# Side-chain replacements in a nanobody directed at SepF

The target is the cell division protein SepF from Nanoarchaeota. The site combines a helical surface, rich in lysine and aliphatic side chains, with neighbouring strands and loops.

Target sequence: MVSLPFFKKKEEKIGNYIEVVPVEKTEESKILIRVFVLKDSSDVKAIVDTLREGNTIVFIDIREFKKTKDIVELKRVINRIKSVVNAINGDIAGVGGDWIIATPSFVRIWRVKETPEVSLEEK

Starting nanobody sequence: DVQLVESGGGLVQPGGSLRLSCAASGFTLNVYDESWFRQAPGKEREFIGAIMWDVGLTYYAVSEKGRFTISRDNSKNTLYLQMNSLRPEDTAVYYCAAEGEEGSFSDDDKDFYWGQGTLVTVSS

In silico complex, binder last:
């Protein structure tokens, strides 16, 4: 076994250096899509953990949550997911009233005619 | 100043449709969650539904599901309530509200910015 594969990544580069290290990661870089059903707030952990992995587009069915929980709980859950999406520079949007799409940083959700939103409010 | 102004109320026959508007000034609607309420004479204010701001997700009271649709036009800073299949029991003053989020979102009347209301009368 080559016990020193990493030593050729460092420095003794008198001339040009052929890098072979990236090859081991080229095959499994797949974009995933996962679908979650949100039934209660305990389901949020799996959703945000998946988003933090950074390679998964998440679809969230919120119908059951909306039937059994009030709007305050829904806002709280949505804000938890949104906070993680913002932290990973992803995107998030509601679709059709019963679904949420959340994405990693390399995906942007297309929206028809967005308005400027920036407002420096003192309050 | 934050102001919400409802419009579009009026007299309509049962089975008819009406679209209410709520124009906002002094802030951008997409920063706050927006809601529609109504109050019939002598009754308590009743929640109709809400739209959560930057996600665009809507939530409706179960009794209103299917007949009413909440939407917004961010370019006009306006919230809408589309009401279809109207019935006499829908007669009420309709209010829009925006949640001011300075700290908590307590349900006290101080955490909402309210419009003056627009009267909808459904009568044959």
């Amino acid at each position: 076994m080559v016990s020193l594969p990493f030593f050729k990544k460092k420095e003794e580069k008198i001339g040009n250096y052929i890098e072979v290290v990236p090859v081991e990661k080229t095959e499994e870089s797949k974009i995933l899509i996962r679908v979650f059903v949100l039934k209660d707030s305990s389901d949020v952990k799996a959703i945000v953990d998946t988003l933090r992995e950074g390679n998964t587009i998440v679809f969230i069915d919120i119908r059951e949550f909306k039937k059994t929980k009030d709007i305050v709980e829904l806002k709280r859950v949505i804000n938890r997911i949104k906070s993680v999406v913002n932290a990973i520079n992803g995107d998030i949007a509601g679709v059709g009233g019963d679904w949420i799409i959340a994405t990693p940083s390399f995906v942007r959700i297309w929206r028809v005619k967005e308005t400027p939103e920036v407002s420096l409010e003192e309050k | 100043d934050v102001q919400l102004v409802e419009s579009g109320g009026g007299l309509v026959q049962p089975g008819g449709s009406l679209r209410l508007s709520c124009a906002a000034s002094g802030f951008t609607l997409n920063v706050y969650d927006e809601s529609w309420f109504r109050q019939a004479p002598g009754k308590e204010r009743e929640f109709i539904g809400a739209i959560m701001w930057d996600v665009g997700l809507t939530y409706y009271a179960v009794s209103e599901k299917g007949r009413f649709t909440i939407s917004r036009d961010n370019s006009k800073n306006t919230l809408y309530l589309q009401m279809n299949s109207l019935r006499p029991e829908d007669t009420a003053v309709y209010y829009c509200a925006a949640e001011g989020e300075e700290g908590s979102f307590s349900d006290d009347d101080k955490d909402f910015y309210w419009g003056q209301g627009t009267l909808v009368t459904v009568s044959s």

Numbering is sequential along each chain and follows no antibody scheme. All structures and outcomes here are computed predictions, and no binding has been measured.

Initially, the binder's CDR2 loop supplies most contacts, including a backbone hydrogen bond from Val55 to SepF Gly94, while acidic residues in CDR1 and CDR3 pair with SepF Lys75. Each variant is built on and compared with the current lead, beginning with this design.

## Alanine in place of Met52, arginine in place of Trp53

The binder's Met52 rests against SepF Leu74, Lys75 and Ile78, while Trp53 grazes SepF Lys82. For Ala52 with Arg53, the prediction is reduced binding, and the starting design stays. No reliable pose emerges. Alanine may leave the helix poorly covered, although arginine could also be unfavourable near so many lysines.

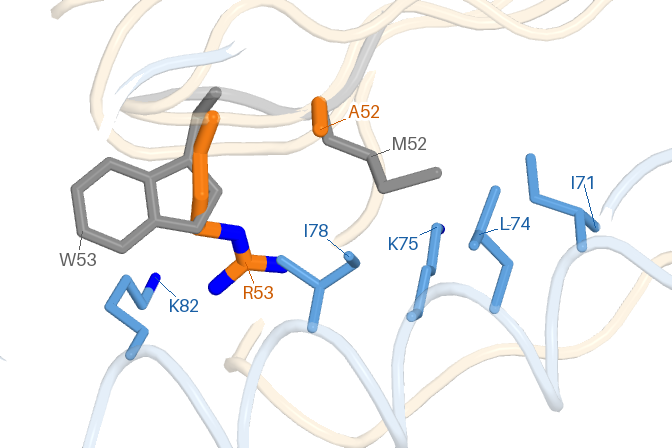
Ala52 and Arg53 are overlaid on the earlier pose near SepF Leu74, Ile78 and Lys82, with old side chains gray, new ones orange and target residues blue. Throughout, dashed lines are the polar contacts of just the one model drawn; the discussion ignores those that don't recur across predictions.

## Isoleucine in place of Met52, tyrosine in place of Asp54

Met52 covers the target helix, and the binder's Asp54 forms a salt bridge with SepF Lys82. Placing Ile52 and Tyr54 in the binder strengthens predicted binding, and this variant becomes the current lead.

In a shifted pose, Ile52 keeps methionine's contacts and adds SepF Ile71. Tyr54 lies against SepF Lys82 and Ile92 and hydrogen-bonds to Asn86, while the binder's Leu57 loses SepF Ile62 and Ile78. The new packing plausibly outweighs the losses, but neither replacement can be credited alone.

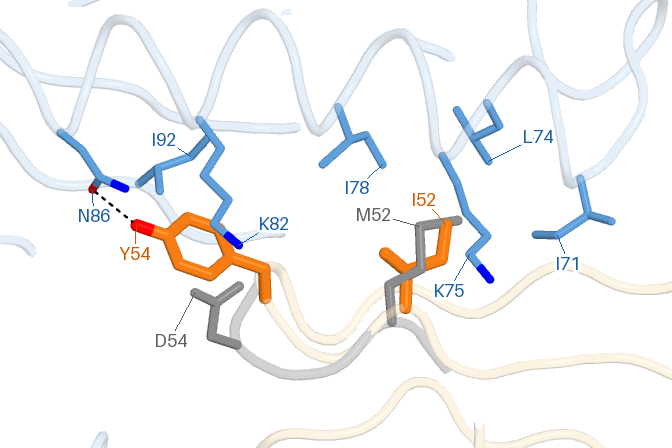
Ile52 and Tyr54 appear with SepF Ile71, Lys82, Asn86 and Ile92.

## Histidine in place of Leu57, aspartate in place of Glu101

The binder's Leu57 touches SepF Gly94, Gly97 and Ile100, whereas its Glu101 has no steady partner. Bearing His57 and Asp101, the binder is predicted to bind far less strongly, and both are discarded. The complex cannot be placed with confidence. A polar ring may suit this largely nonpolar patch poorly.

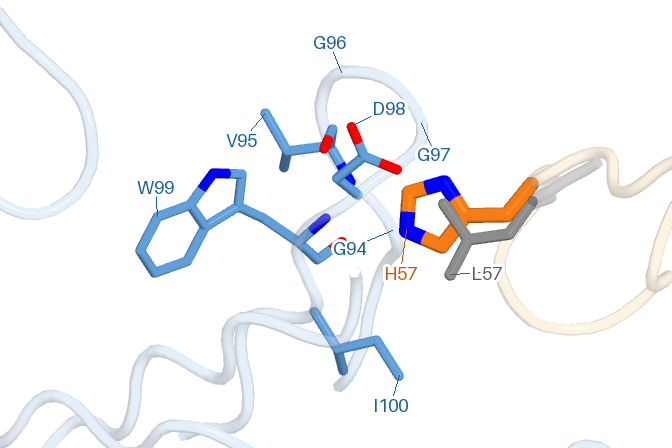
His57 is overlaid on the earlier pose beside SepF Gly94, Gly97 and Ile100.

## Arginine in place of Gly56, isoleucine in place of Leu57

The binder's Gly56 makes no lasting contact, and Leu57 occupies the patch around SepF Ile100. Swapping in Arg56 and Ile57 is expected to give a stronger binder, and both are carried forward.

The pose adjusts, and Ile57 meets SepF Ile62, Lys66, Gly94 and Ile100, while Arg56 finds no steady partner. Isoleucine's branching probably fits this patch better, although an indirect contribution from arginine remains possible.

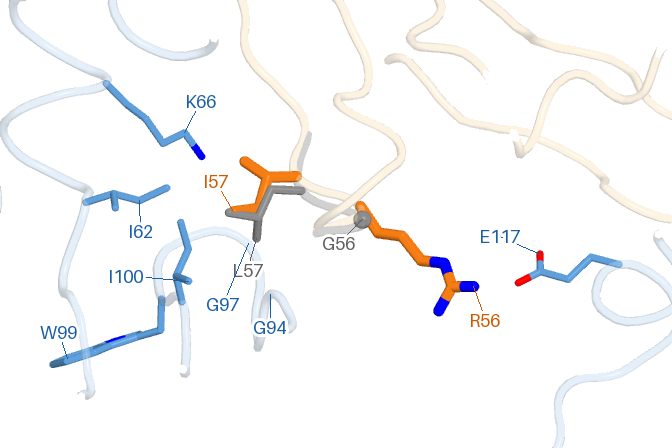
Arg56 and Ile57 appear with SepF Ile62, Lys66, Gly94 and Ile100.

## Serine in place of Asp33, aspartate in place of Glu99

The binder's Asp33 and Glu99 both form salt bridges with SepF Lys75. When they become Ser33 and Asp99, what follows is a predicted enhancement, giving a new lead.

Asp99 keeps the salt bridge, and Ser33 hydrogen-bonds to the same lysine. As the pose shifts, the binder's Tyr32 also settles against it, and Ile52 loses SepF Ile71. One charge and a small neutral partner may accommodate this lysine better than two neighbouring acids.

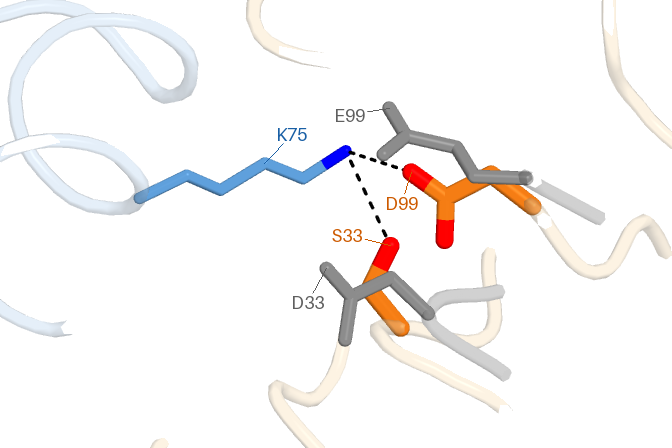
Ser33 and Asp99 appear with SepF Lys75.

## Alanine in place of Tyr54, leucine in place of Ser106

Tyr54 now leans on SepF Lys82, and the binder's Ser106 has no stable contact. If the binder takes on Ala54 and Leu106, its engagement is predicted to be impaired, so the current lead stands.

Ala54 still touches the lysine and Leu106 gains no partner, but the binder's Phe105 loses contact with SepF Lys75. These contacts do not establish which replacement is responsible.

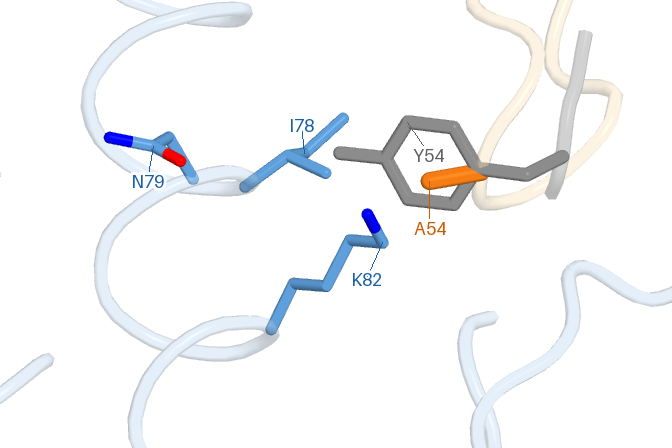
Ala54 appears with SepF Ile78, Asn79 and Lys82.

## Valine in place of Trp53, leucine in place of Ser104 and Ser106, serine in place of Phe105

Of these binder residues, only Phe105 has steady contacts, with SepF Lys75, Arg76 and Asn79. For the four replacements together, the prediction is enhanced binding, and all enter the current lead.

Val53 has no steady partner. Leu104 only brushes SepF Asn79, Ser105 brushes SepF Val72, and Leu106 brushes SepF Val72 and Lys75. Such light contacts do not explain the gain.

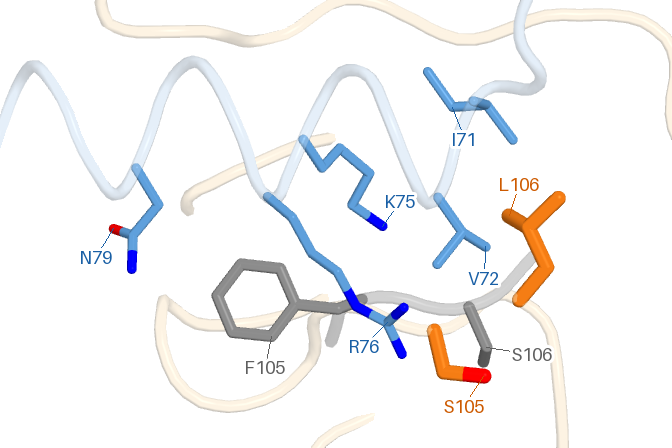
Ser105 and Leu106 appear with SepF Val72, Lys75, Arg76 and Asn79.

## Aspartate in place of Ser33, threonine in place of Leu106

The binder's Ser33 hydrogen-bonds to SepF Lys75, and Leu106 skims that lysine and SepF Val72. Placing Asp33 and Thr106 in the binder weakens modelled binding, and neither is kept.

In the altered pose, Asp33 regains its salt bridge, Thr106 rests on SepF Val72, and Tyr54 hydrogen-bonds to SepF Asn86. Added contacts thus need not help. Crowding a second acid near the binder's Asp99 may be costly, although that effect is not isolated.

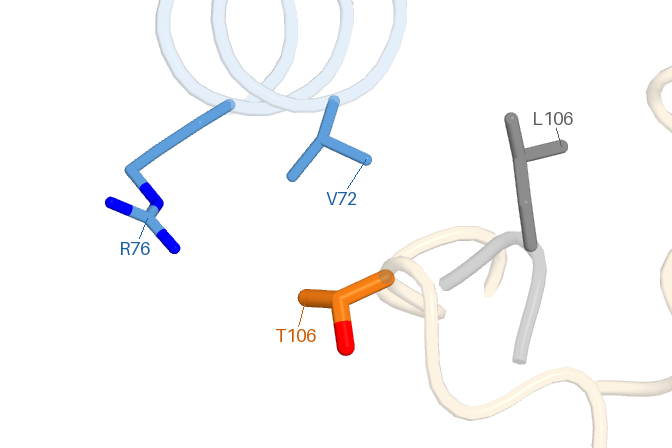
Thr106 appears near SepF Val72 and Arg76, with the earlier binder overlaid on the new pose.

## Alanine in place of Tyr54, aspartate in place of Thr58

Tyr54 contacts SepF Lys82 and Ile92, and the backbone of the binder's Thr58 hydrogen-bonds to SepF Lys66. Bearing Ala54 and Asp58, the binder is computed to bind less strongly, leaving the current lead in place.

Asp58 keeps the backbone bond and adds a salt bridge to the same lysine. However, the pose moves, Ala54 does not reach SepF Ile92, and Val55 loses SepF Ala93. Reduced packing on the strands may outweigh the new charge pair in this combination.

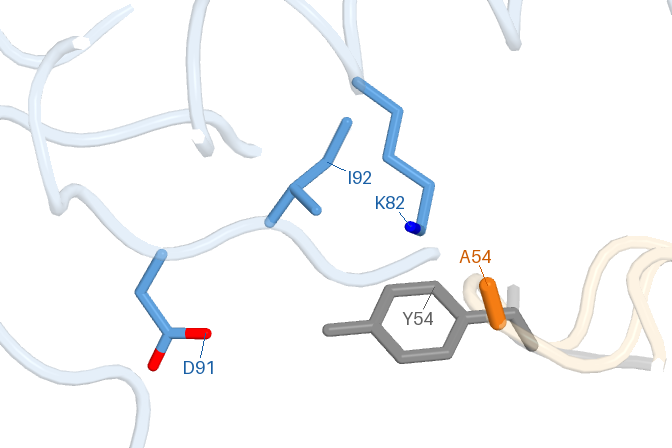
Ala54 appears with SepF Lys82, Asp91 and Ile92.

## Threonine in place of Tyr54, glycine in place of Ile57, valine in place of Thr58, serine in place of Asp99

Tyr54 and Thr58 hold the contacts just described, Ile57 sits against SepF Ile62 and Ile100, and Asp99 pairs with SepF Lys75. Swapping in all four replacements is expected to leave a far weaker binder, and the variant is dropped. No dependable pose is obtained. Removing both an aliphatic anchor and a salt bridge is a plausible cause.

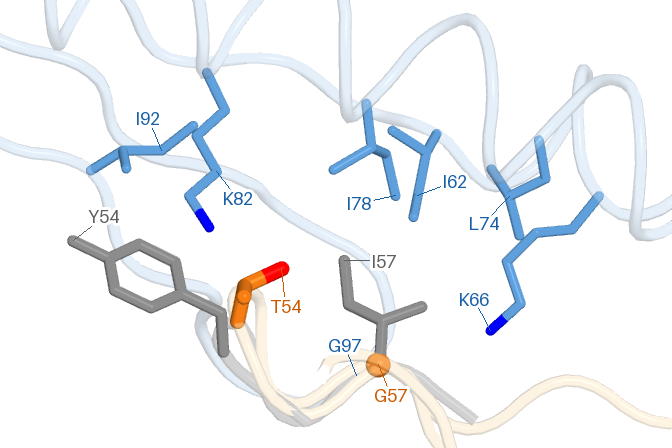
Gly57 and Thr54 are overlaid on the earlier pose near SepF Ile62, Lys82 and Ile92.

## Tryptophan in place of Ile52, glutamate in place of Gly103

Ile52 lies against SepF Leu74 and Lys75, while the binder's Gly103 has no regular contact. When they become Trp52 and Glu103, what follows is a large predicted impairment, and the current lead is retained. The pose is uncertain, but tryptophan may be too bulky beside the helix, and losing glycine could restrict CDR3.

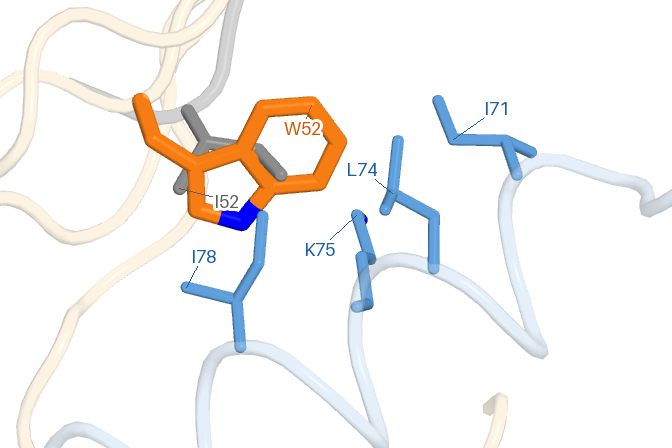
Trp52 appears with SepF Ile71, Leu74, Lys75 and Ile78.

## Asparagine in place of Leu104, isoleucine in place of Leu106

These two binder leucines make only glancing contact with SepF Val72, Lys75 and Asn79. If the binder takes on Asn104 and Ile106, its predicted engagement is roughly preserved, and the current lead stays. Neither new residue holds a steady contact, suggesting that these side chains contribute little directly.

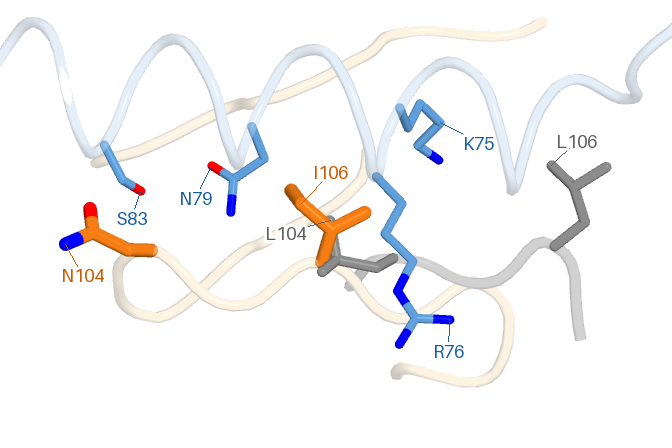
Asn104 and Ile106 appear near SepF Lys75, Arg76 and Asn79, with the earlier binder overlaid on the new pose.

## Phenylalanine in place of Tyr32, alanine in place of Tyr54

The binder's Tyr32 rests on SepF Lys75 and Asn79 and hydrogen-bonds to that lysine's backbone. Tyr54 touches SepF Lys82 and Ile92. For Phe32 with Ala54, the prediction is enhanced binding, and both are adopted.

Phe32 gives up the hydrogen bond but adds SepF Ile78 to its packing, while Ala54 retains only SepF Lys82. Since both earlier variants containing Ala54 fare worse, phenylalanine is the likelier source of the gain, although it is not tested alone.

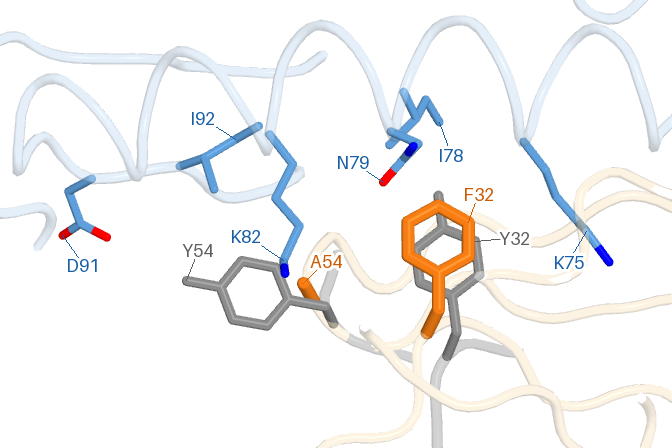
Phe32 and Ala54 appear with SepF Lys75, Ile78, Asn79 and Lys82.

## Serine in place of Asn30, tyrosine in place of Asp111

Neither binder residue touches SepF consistently. Placing Ser30 and Tyr111 in the binder leaves predicted binding about as it is, and they are not retained. Both also lack steady contacts, which probably accounts for the neutral result.

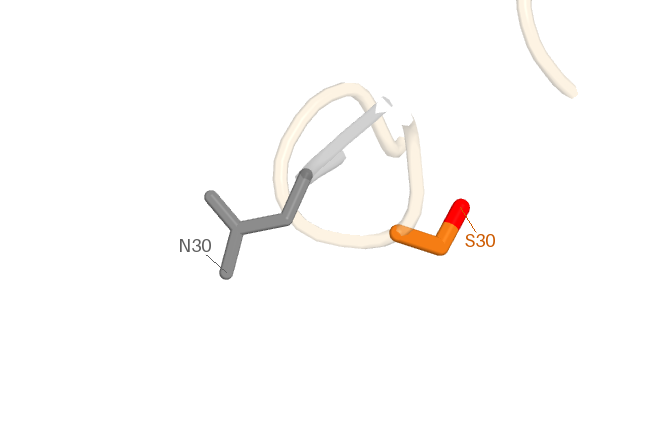
Ser30 appears with no target residue close enough to be drawn.

## Leucine in place of Ile52, phenylalanine in place of Tyr59

Ile52 contacts SepF Leu74, Lys75 and Ile78. The binder's Tyr59 lies on SepF Asp70, Ile71 and Leu74 and hydrogen-bonds to the backbone of Lys69. Bearing Leu52 and Phe59, the binder is predicted to bind less strongly, and both are set aside.

Leu52 loses SepF Lys75. Phe59 adds packing against SepF Lys66 and Lys69 but cannot form the hydrogen bond. Either loss could explain the decline.

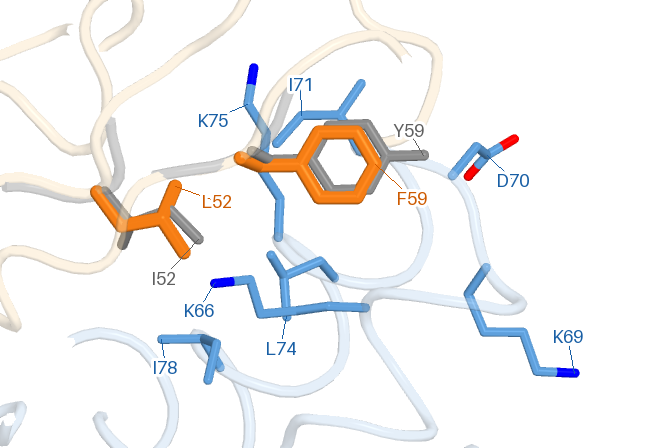
Leu52 and Phe59 appear with SepF Lys66, Lys69, Leu74 and Lys75.

## The resulting design and what SepF favours

The best design overall is the variant that introduces Phe32 with Ala54, and its predicted binding is far better than that of the start. It also carries Ser33, Ile52, Val53, Arg56, Ile57, Asp99, Leu104, Ser105 and Leu106.

Final sequence: DVQLVESGGGLVQPGGSLRLSCAASGFTLNVFSESWFRQAPGKEREFIGAIIVAVRITYYAVSEKGRFTISRDNSKNTLYLQMNSLRPEDTAVYYCAADGEEGLSLDDDKDFYWGQGTLVTVSS

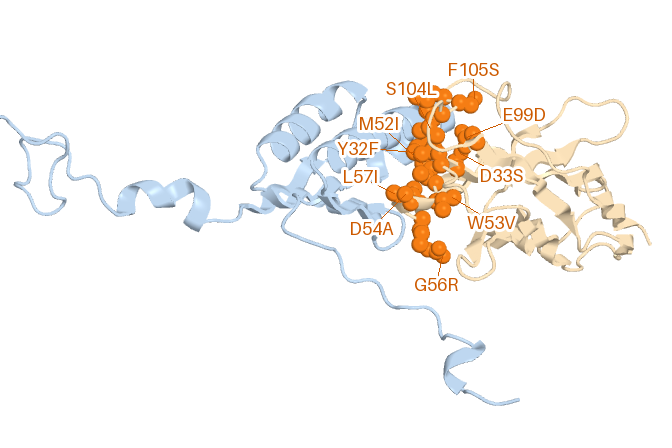
The whole complex shows SepF in pale blue and the binder in pale orange, with side chains that differ from the start as orange spheres.

In this confidently modelled interface, framework residues Phe47 and Ala50 cover SepF Ile71, and the binder's Glu101 pairs with SepF Lys82. The binder's Asp73 lies near SepF Glu114, a possible source of repulsion.

The predictions favour a CDR2 with branched aliphatic side chains: isoleucine at 52 against the helix, valine at 55 along the strand, and isoleucine at 57 against SepF Ile62 and Ile100. Backbone hydrogen bonds from binder positions 55 and 58, and the hydroxyl of Tyr59, accompany this packing. Around SepF Lys75, they favour a nonpolar ring at binder position 32, a small neutral hydrogen-bonding residue at 33 and a short acid at 99. Position 54 accepts tyrosine or alanine, depending on the accompanying replacements.

Because the replacements come in groups, what to avoid remains an inference. The predictions disfavour very small or bulky residues at 52, histidine or glycine at 57, and acids at 33 or 58, even where these add a salt bridge to a target lysine.